# Side-chain recognition between an antibody Fv and a TIGR04323 family protein

The target was a sporadic carbohydrate cluster protein (TIGR04323 family) from Alphaproteobacteria, possibly a single domain of it: MAERAGHRGYIGARPLNGSRTPQHVQNIVIRDYARRKNLHYLLSAAEHTMPGSYMVLEDILDELPRLRGLILYSIFMLPPDEARRRKIYDRVLSEGCDLHAAVEEITLSSRDNIQAVEDILLVNKFATIL

The starting Fv was: VH: QVQLQESGPGLVKPSETLSLTCTVSGFSISDHHIHWVRQAPGKGLEWLGVINGDGNAGYNTPFTSRLTISVDTSKNQFSLKLSSVTAADTAVYYCARRYYSGLDHWGQGTLVTVSS VL: EIVLTQSPDFQSVTPKEKVTITCRASQSVIVFLHWYQQKPDQSPKLLIKHAFVLLSGIPSRFSGSGSGTDFTLTINSLEAEDAATYYCQQTESLPFTFGQGTKLEIK

Predicted starting complex, target first:
């Protein structure tokens, strides 16, 4: 119980950018990412279909003291509110963990990585305006 | 500092609507979820539903047709309305805060009796 | 819906004894299983989150274990103030559900 286990996967049930990827496909993508990065993949938890829910993500954030990090299926599964995302980054980093996004191939392991993550989210916002 | 307080009428007639308010303080409602849980006298805890600060709600399956949970952010208040009540709806009703995981702060509860 | 079944429903216990309460889920909840204590005429109080994690201010005689479907709450040396009803709760999937409760009384 004293040793950190590995990386918790995080998948979704709601559409992402107008598309819904089956949960088992999301798990295949995360599992492949973890294998390529030599991470110990734990069973994924799926976010609820309730609109605006991040309760499963919050459960994973509370699990972090027992984990090495978490692997999101996609970075766009993070909350749309920047202040809320920064609290998530702070929590992950304060626990000595990292955060990965499998589709985008992004790792957040230090505060230097936060801007790169936010830049990707910003680019998508401008793409939808165009 | 974190406080939740349920309020509402203690007696409701059968077939009418049970209406409760949860007034909260000491935390930002935009960052938290409020859950409603009830407990019939001498019975266990029953989860009713959840709402976030944006007004998105989820309900326990038996209650989806009768239960409405809402929020008024200007008043830091959450509301519960349960229509078409019967004696089976007699219970202590709690509101509770979820921060990340678990219901870490609960109101003191309010007893609602459904009786003619 | 995930059903949580606690065992025992009721136990009369002597102070200083070790008490074990179990919670069995009808399907895996990973570690998203939480324990609450409710004393007579009081609101429930969160004791343990994520099967194992003791909340700040909770005495170290309380501990939790388990993952998947089988979970245990342990009180290593029962104190008189531990007389209460204990509930497990899962938050892995909606609707969230509670176990039926385990009432502990002092002999």
């Amino acid at each position: 119980m004293a040793e950190r286990a590995g990386h918790r996967g995080y998948i979704g049930a709601r559409p992402l950018n107008g598309s819904r990827t089956p949960q088992h496909v999301q798990n295949i993508v995360i599992r492949d990412y973890a294998r390529r990065k030599n991470l110990h993949y734990l069973l994924s938890a799926a976010e609820h279909t309730m609109p605006g829910s991040y309760m499963v993500l919050e459960d994973i954030l509370d699990e972090l003291p027992r984990l090495r990090g978490l692997i999101l299926y996609s970075i766009f599964m993070l909350p749309p509110d920047e202040a809320r995302r920064r609290k998530i980054y702070d929590r992950v980093l304060s626990e000595g963990c990292d955060l990965h996004a499998a589709v985008e191939e992004i790792t957040l392991s230090s505060r230097d990585n936060i801007q790169a993550v936010e830049d990707i989210l910003l680019v998508n916002k401008f793409a939808t305006i165009l | 500092q974190v406080q939740l307080q349920e309020s509402g009428p203690g007696l409701v007639k059968p077939s009418e609507t049970l209406s409760l308010t949860c007034t909260v303080s000491g935390f930002s409602i935009s960052d938290h979820h409020i859950h409603w849980v009830r407990q019939a006298p001498g019975k266990g805890l029953e989860w009713l539903g959840v709402i976030n600060g944006d007004g998105n709600a989820g309900y326990n399956t038996p209650f989806t047709s009768r239960l409405t949970i809402s929020v008024d952010t200007s008043k830091n208040q959450f509301s519960l309305k349960l229509s078409s009540v019967t004696a089976a709806d007699t219970a202590v009703y709690y509101c509770a805060r979820r921060y990340y995981s678990g219901l870490d702060h609960w109101g003191q509860g309010t007893l609602v009796t459904v009786s003619s | 819906e995930i059903v949580l079944t606690q065992s025992p429903d009721f136990q009369s216990v002597t102070p200083k004894e070790k008490v074990t309460i179990t919670c069995r889920a009808s399907q895996s909840v990973i570690v998203f299983l939480h324990w609450y204590q409710q004393k007579p005429d009081q609101s429930p109080k969160l004791l343990i989150k994520h099967a194992f994690v003791l909340l700040s201010g909770i005495p170290s005689r309380f501990s939790g274990s388990g993952s998947g479907t089988d979970f245990t709450l342990t009180i290593n040396s029962l104190e008189a103030e531990d007389a209460a009803t204990y509930y497990c709760q899962q938050t892995e999937s909606l609707p969230f559900t509670f176990g039926q409760g385990t009432k502990l009384e002092i002999k």

The site centred on a helical stretch bearing Met55 and the acidic Glu58, Asp59, Asp62 and Glu63, together with the preceding loop. Binder residues carry the prefix H: (heavy) or L: (light), target residues carry none, and numbering is sequential along each chain. Every effect on binding, like every structure, was computed rather than measured. Each design was compared with the reference, the best variant up to that point.

## 1. Tyrosine in place of L:His50

This CDR-L2 swap left predicted affinity far lower. Tyrosine reproduced histidine's contacts with Asp59, Asp62 and Glu63, although H:Ser101 and L:Thr91 each lost a hydrogen bond and L:Val31 left Glu63. The larger rigid ring may have fitted poorly, but contacts alone did not explain the drop.

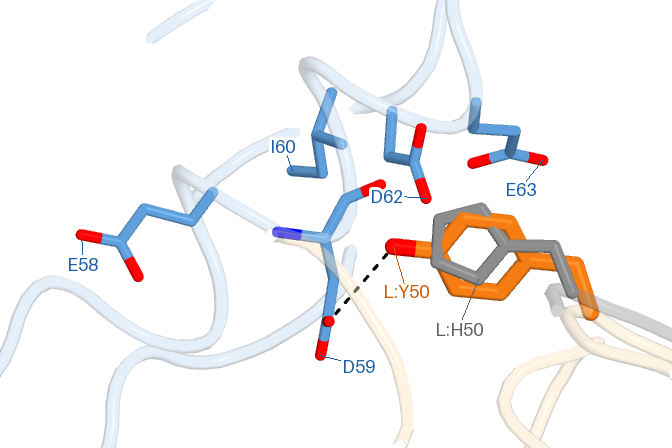
Tyrosine (orange) in place of L:His50 (gray), with target residues including Asp59, Asp62 and Glu63 in blue. These views use one predicted model apiece and draw its polar contacts as dashes; the text counts only contacts that most of the models share.

## 2. Tryptophan in place of L:Ile30

Predicted affinity was lower with this CDR-L1 swap. Isoleucine had rested against Ala45, whereas tryptophan lay against Leu43, and the L:Val31 and L:Thr91 contacts again disappeared. A compact side chain probably suited this loop surface better.

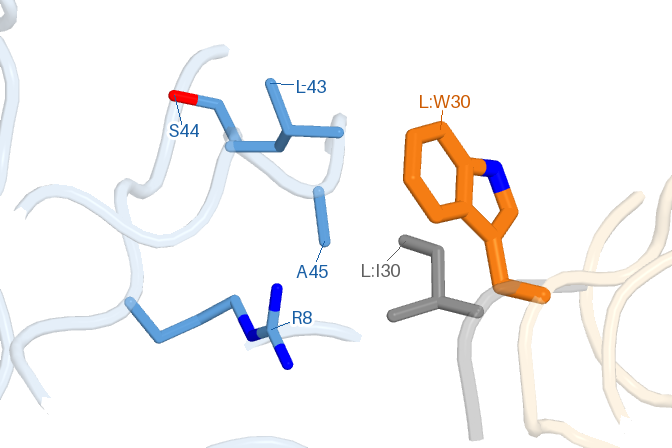
Tryptophan in place of L:Ile30, near Leu43 and Ala45.

## 3. Isoleucine in place of H:Val50, glycine in place of H:Asn56

Together, these CDR-H2 swaps lowered predicted affinity. Isoleucine kept valine's packing against Met50 and Met55, while glycine gave up asparagine's packing on Pro51 and its hydrogen bond to that residue's backbone. The pairing left each swap's share unresolved.

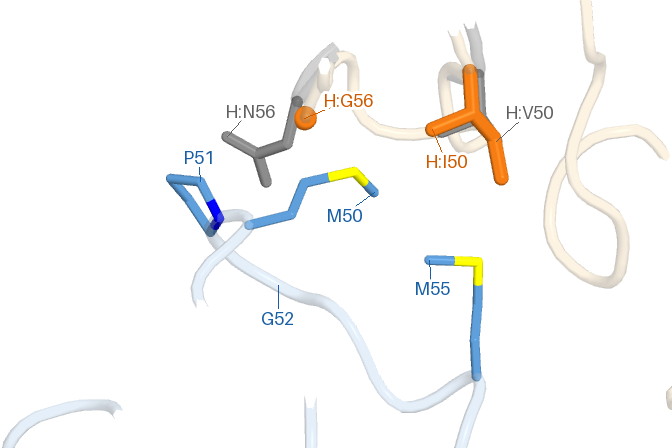
Isoleucine and glycine in place of H:Val50 and H:Asn56, near Met50, Pro51 and Met55.

## 4. Aspartate in place of H:Arg98

Reversing this CDR-H3 charge gave lower predicted affinity, so the starting Fv remained the reference. Arginine had packed against Met55, hydrogen-bonded to its backbone and formed a salt bridge with Asp59. Aspartate only grazed Met55, and the acidic helix probably repelled it. The H:Asp31 salt bridge to Lys87 also broke.

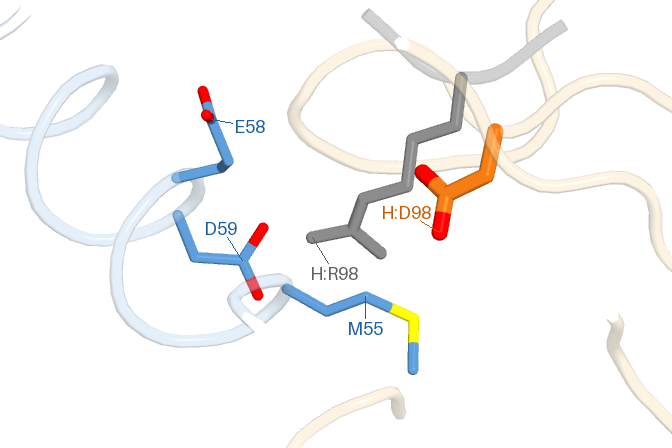
Aspartate in place of H:Arg98, near Met55, Glu58 and Asp59.

## 5. Tyrosine in place of H:His33

With this CDR-H1 swap, predicted affinity was higher, and the design became the reference. Histidine had packed only against Met55. Tyrosine also reached Met50 and hydrogen-bonded to Arg84 and the Tyr54 backbone. Its hydroxyl-tipped ring apparently suited a hydrophobic patch with a polar rim.

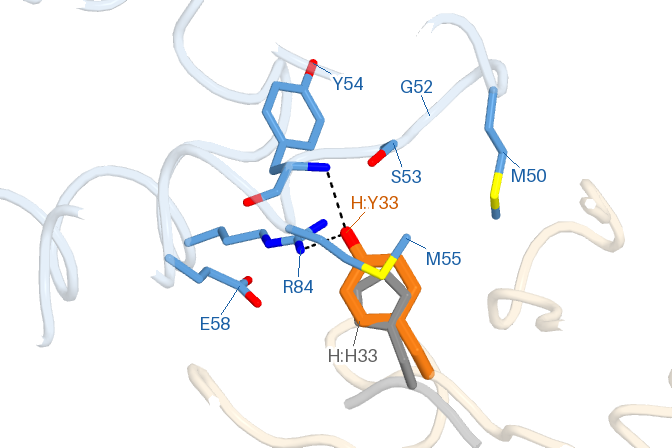
Tyrosine in place of H:His33, among Met50, Tyr54, Met55 and Arg84.

## 6. Arginine in place of L:His50

Predicted affinity hardly moved, and the reference stood. Arginine kept the packing against Asp62 and Glu63, trading hydrogen bonds to the Asp59 and Glu63 backbones for a salt bridge with Asp62. The three neighbouring contacts lost in design 1 vanished here too, so flexibility and complementary charge may have compensated.

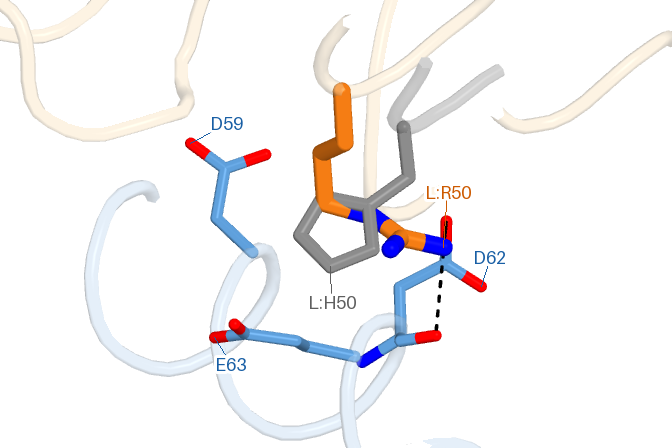
Arginine in place of L:His50, beside Asp59, Asp62 and Glu63.

## 7. Serine in place of L:Glu92

This CDR-L3 swap left predicted affinity about the same and was not kept. Both side chains merely brushed His48 and Val56, with serine also skimming Ala46, consistent with a peripheral position.

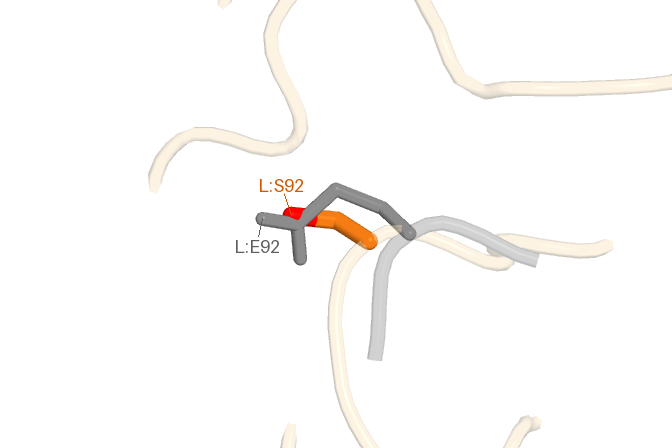
Serine in place of L:Glu92, with no target residue close enough to draw.

## 8. Tryptophan in place of H:Ile51, arginine in place of H:Tyr100

The pair roughly matched the reference in predicted affinity and was set aside. In CDR-H2, isoleucine had scarcely reached Met50, and tryptophan found no stable contact. In CDR-H3, tyrosine had covered Glu58, Leu61, Asp62 and Arg91, whereas arginine met only the like-charged Arg91. New hydrogen bonds from H:Asn52 and L:His50 may have offset the losses, though the tolerance remained largely unexplained.

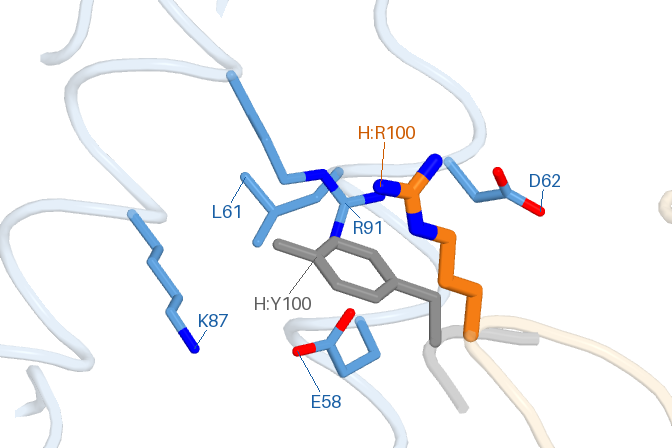
Arginine in place of H:Tyr100, near Glu58, Leu61, Asp62 and Arg91.

## 9. Tyrosine in place of H:Asn56, serine in place of L:Phe52

Predicted affinity was essentially unchanged, and neither swap was retained. Tyrosine still lay against Pro51 but lacked asparagine's hydrogen bond, while serine in CDR-L2 surrendered most of phenylalanine's contact with Arg66. Either those interactions mattered little or opposing effects cancelled.

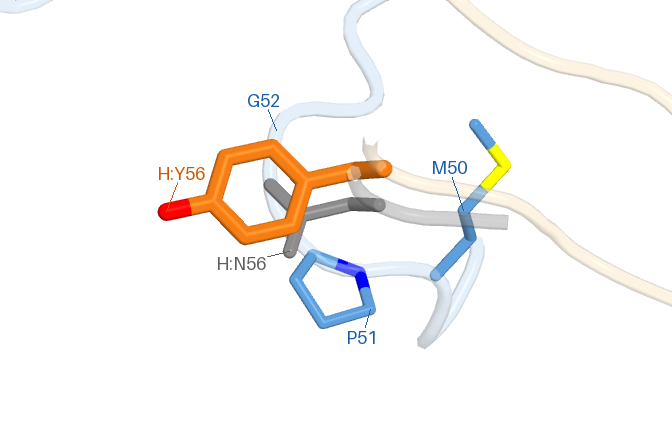
Tyrosine in place of H:Asn56, beside Met50, Pro51 and Gly52.

## 10. Aspartate in place of H:Gly58, arginine in place of H:Ser101

Much lower predicted affinity ruled this pair out. Aspartate in CDR-H2 packed against Met50, which glycine had hardly touched. In CDR-H3, arginine lost serine's side-chain hydrogen bonds to Asp59 and Asp62, keeping only the backbone bond to Asp62. Arginine may have been too bulky despite its favourable charge, or aspartate too polar beside methionine.

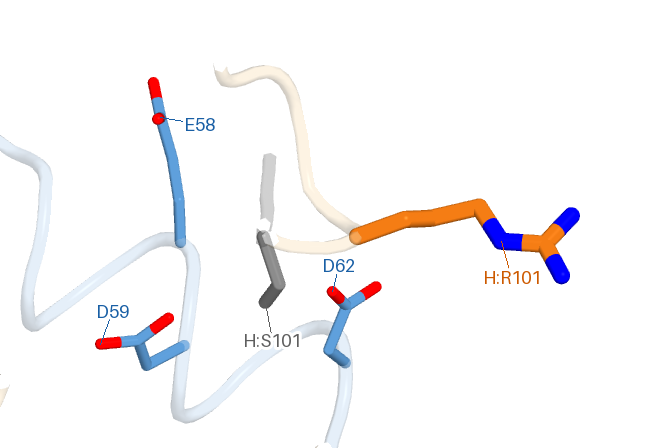
Arginine in place of H:Ser101, near Glu58, Asp59 and Asp62.

## 11. Tyrosine in place of L:Phe32

Higher predicted affinity made this CDR-L1 variant the new reference. The ring stayed against Ala45 and Asp59 and gained a hydrogen bond to Glu63. Adding a hydroxyl without sacrificing that packing plausibly explained the gain, although contacts also shifted elsewhere, including new hydrogen bonds from H:Asn52 to the Gly52 backbone and from L:His50 to Arg66.

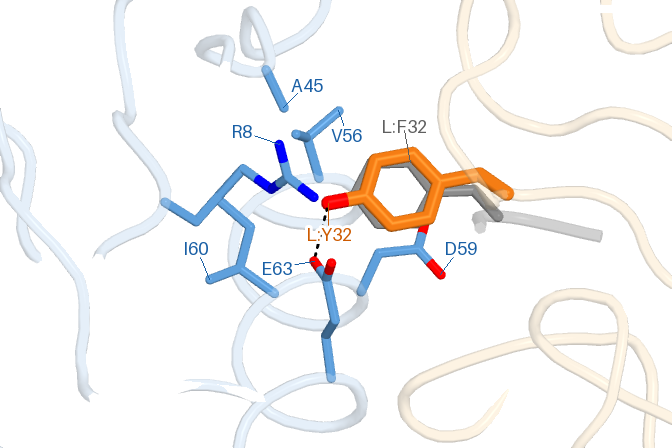
Tyrosine in place of L:Phe32, among Ala45, Asp59 and Glu63.

## 12. Isoleucine in place of H:Val50

On its own, this swap lowered predicted affinity and was dropped. Both residues packed against Met50 and Met55, but H:Asn52 lost its bond to the Gly52 backbone. The extra carbon may have crowded a snug fit, which could also have contributed in design 3.

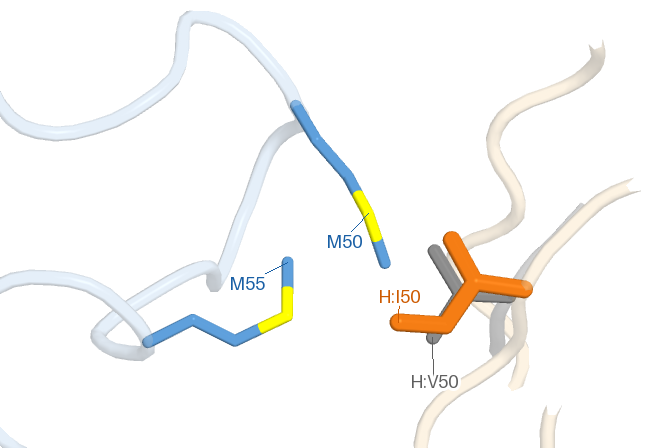
Isoleucine in place of H:Val50, beside Met50 and Met55.

## 13. Phenylalanine in place of L:Tyr32, glutamine in place of L:Lys49

Predicted affinity fell sharply, and the reference held. Phenylalanine forfeited the hydrogen bond to Glu63, and glutamine lost the framework lysine's salt bridge with Asp62. Heavy-chain contacts with Gly52, Leu61 and Lys87 also disappeared. The drop exceeded the gain in design 11, suggesting that lysine contributed, though its swap was never tested alone.

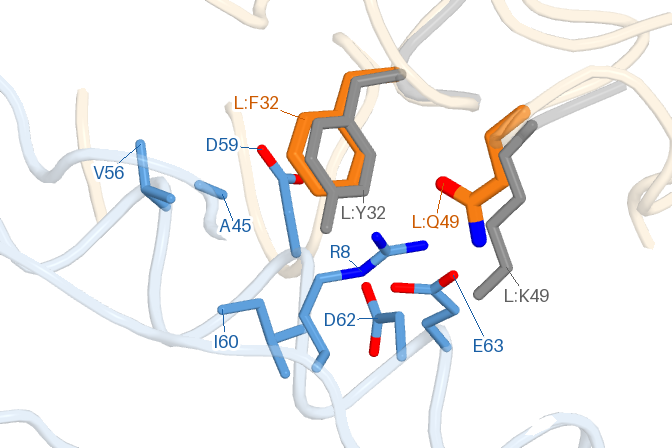
Phenylalanine and glutamine in place of L:Tyr32 and L:Lys49, near Asp59, Asp62 and Glu63.

## 14. Serine in place of L:Thr91, tyrosine in place of L:Phe96

These CDR-L3 swaps raised predicted affinity, and both entered the reference. Serine hydrogen-bonded to Asp59, which threonine by then only grazed. Tyrosine largely lost phenylalanine's packing against His48 and Met55, and H:Ser101 lost its bond to Asp59. The new serine bond may have helped, but neither swap could be credited separately.

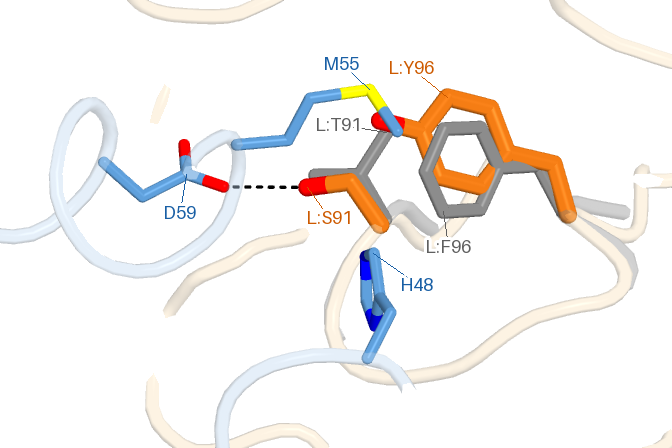
Serine and tyrosine in place of L:Thr91 and L:Phe96, near His48, Met55 and Asp59.

## 15. Methionine in place of H:Arg98

Little changed in predicted affinity, so arginine stayed. Methionine preserved the packing against Met55 without arginine's hydrogen bond or Asp59 salt bridge. Meanwhile H:Ser101 regained Asp59, and L:Tyr32 hydrogen-bonded to Arg8. Set beside design 4, this suggested that a long side chain without negative charge could suffice.

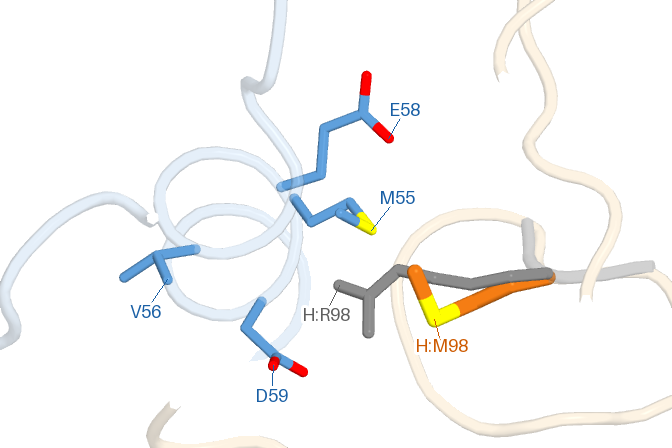
Methionine in place of H:Arg98, near Met55 and Asp59.

## What the target favoured

Design 14 ranked best, with far higher predicted affinity than the start. It carried H:Tyr33, L:Tyr32, L:Ser91 and L:Tyr96: VH: QVQLQESGPGLVKPSETLSLTCTVSGFSISDHYIHWVRQAPGKGLEWLGVINGDGNAGYNTPFTSRLTISVDTSKNQFSLKLSSVTAADTAVYYCARRYYSGLDHWGQGTLVTVSS VL: EIVLTQSPDFQSVTPKEKVTITCRASQSVIVYLHWYQQKPDQSPKLLIKHAFVLLSGIPSRFSGSGSGTDFTLTINSLEAEDAATYYCQQSESLPYTFGQGTKLEIK

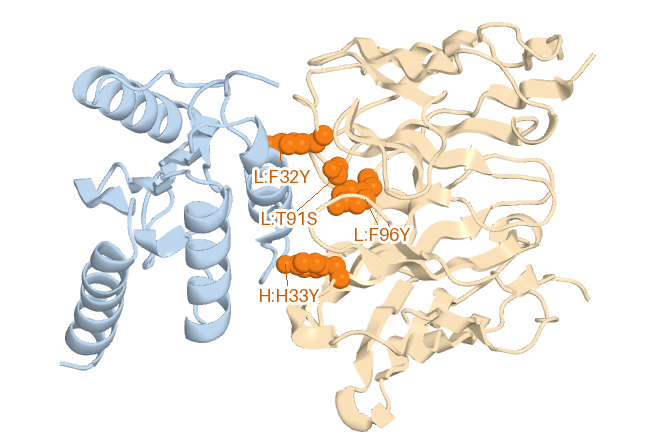
The final complex, with the target pale blue, the binder pale orange and side chains that differ from the start as orange spheres.

Around Met50 and Met55, the predictions favoured closely fitted packing: tyrosine at H:33, which also bonded to the Tyr54 backbone, valine at H:50, and a long arginine or methionine at H:98. Along the acidic helix, they favoured hydrogen-bond donors and positive charge: tyrosine at L:32 and histidine or arginine at L:50. Paired swaps gave less direct support to lysine at L:49, serine at H:101, and serine at L:91 alongside tyrosine at L:96.

The predictions argued against negative charge at H:98 and against extra bulk in the form of tyrosine at L:50, tryptophan at L:30 or isoleucine at H:50. They also strongly disfavoured combining aspartate at H:58 with arginine at H:101.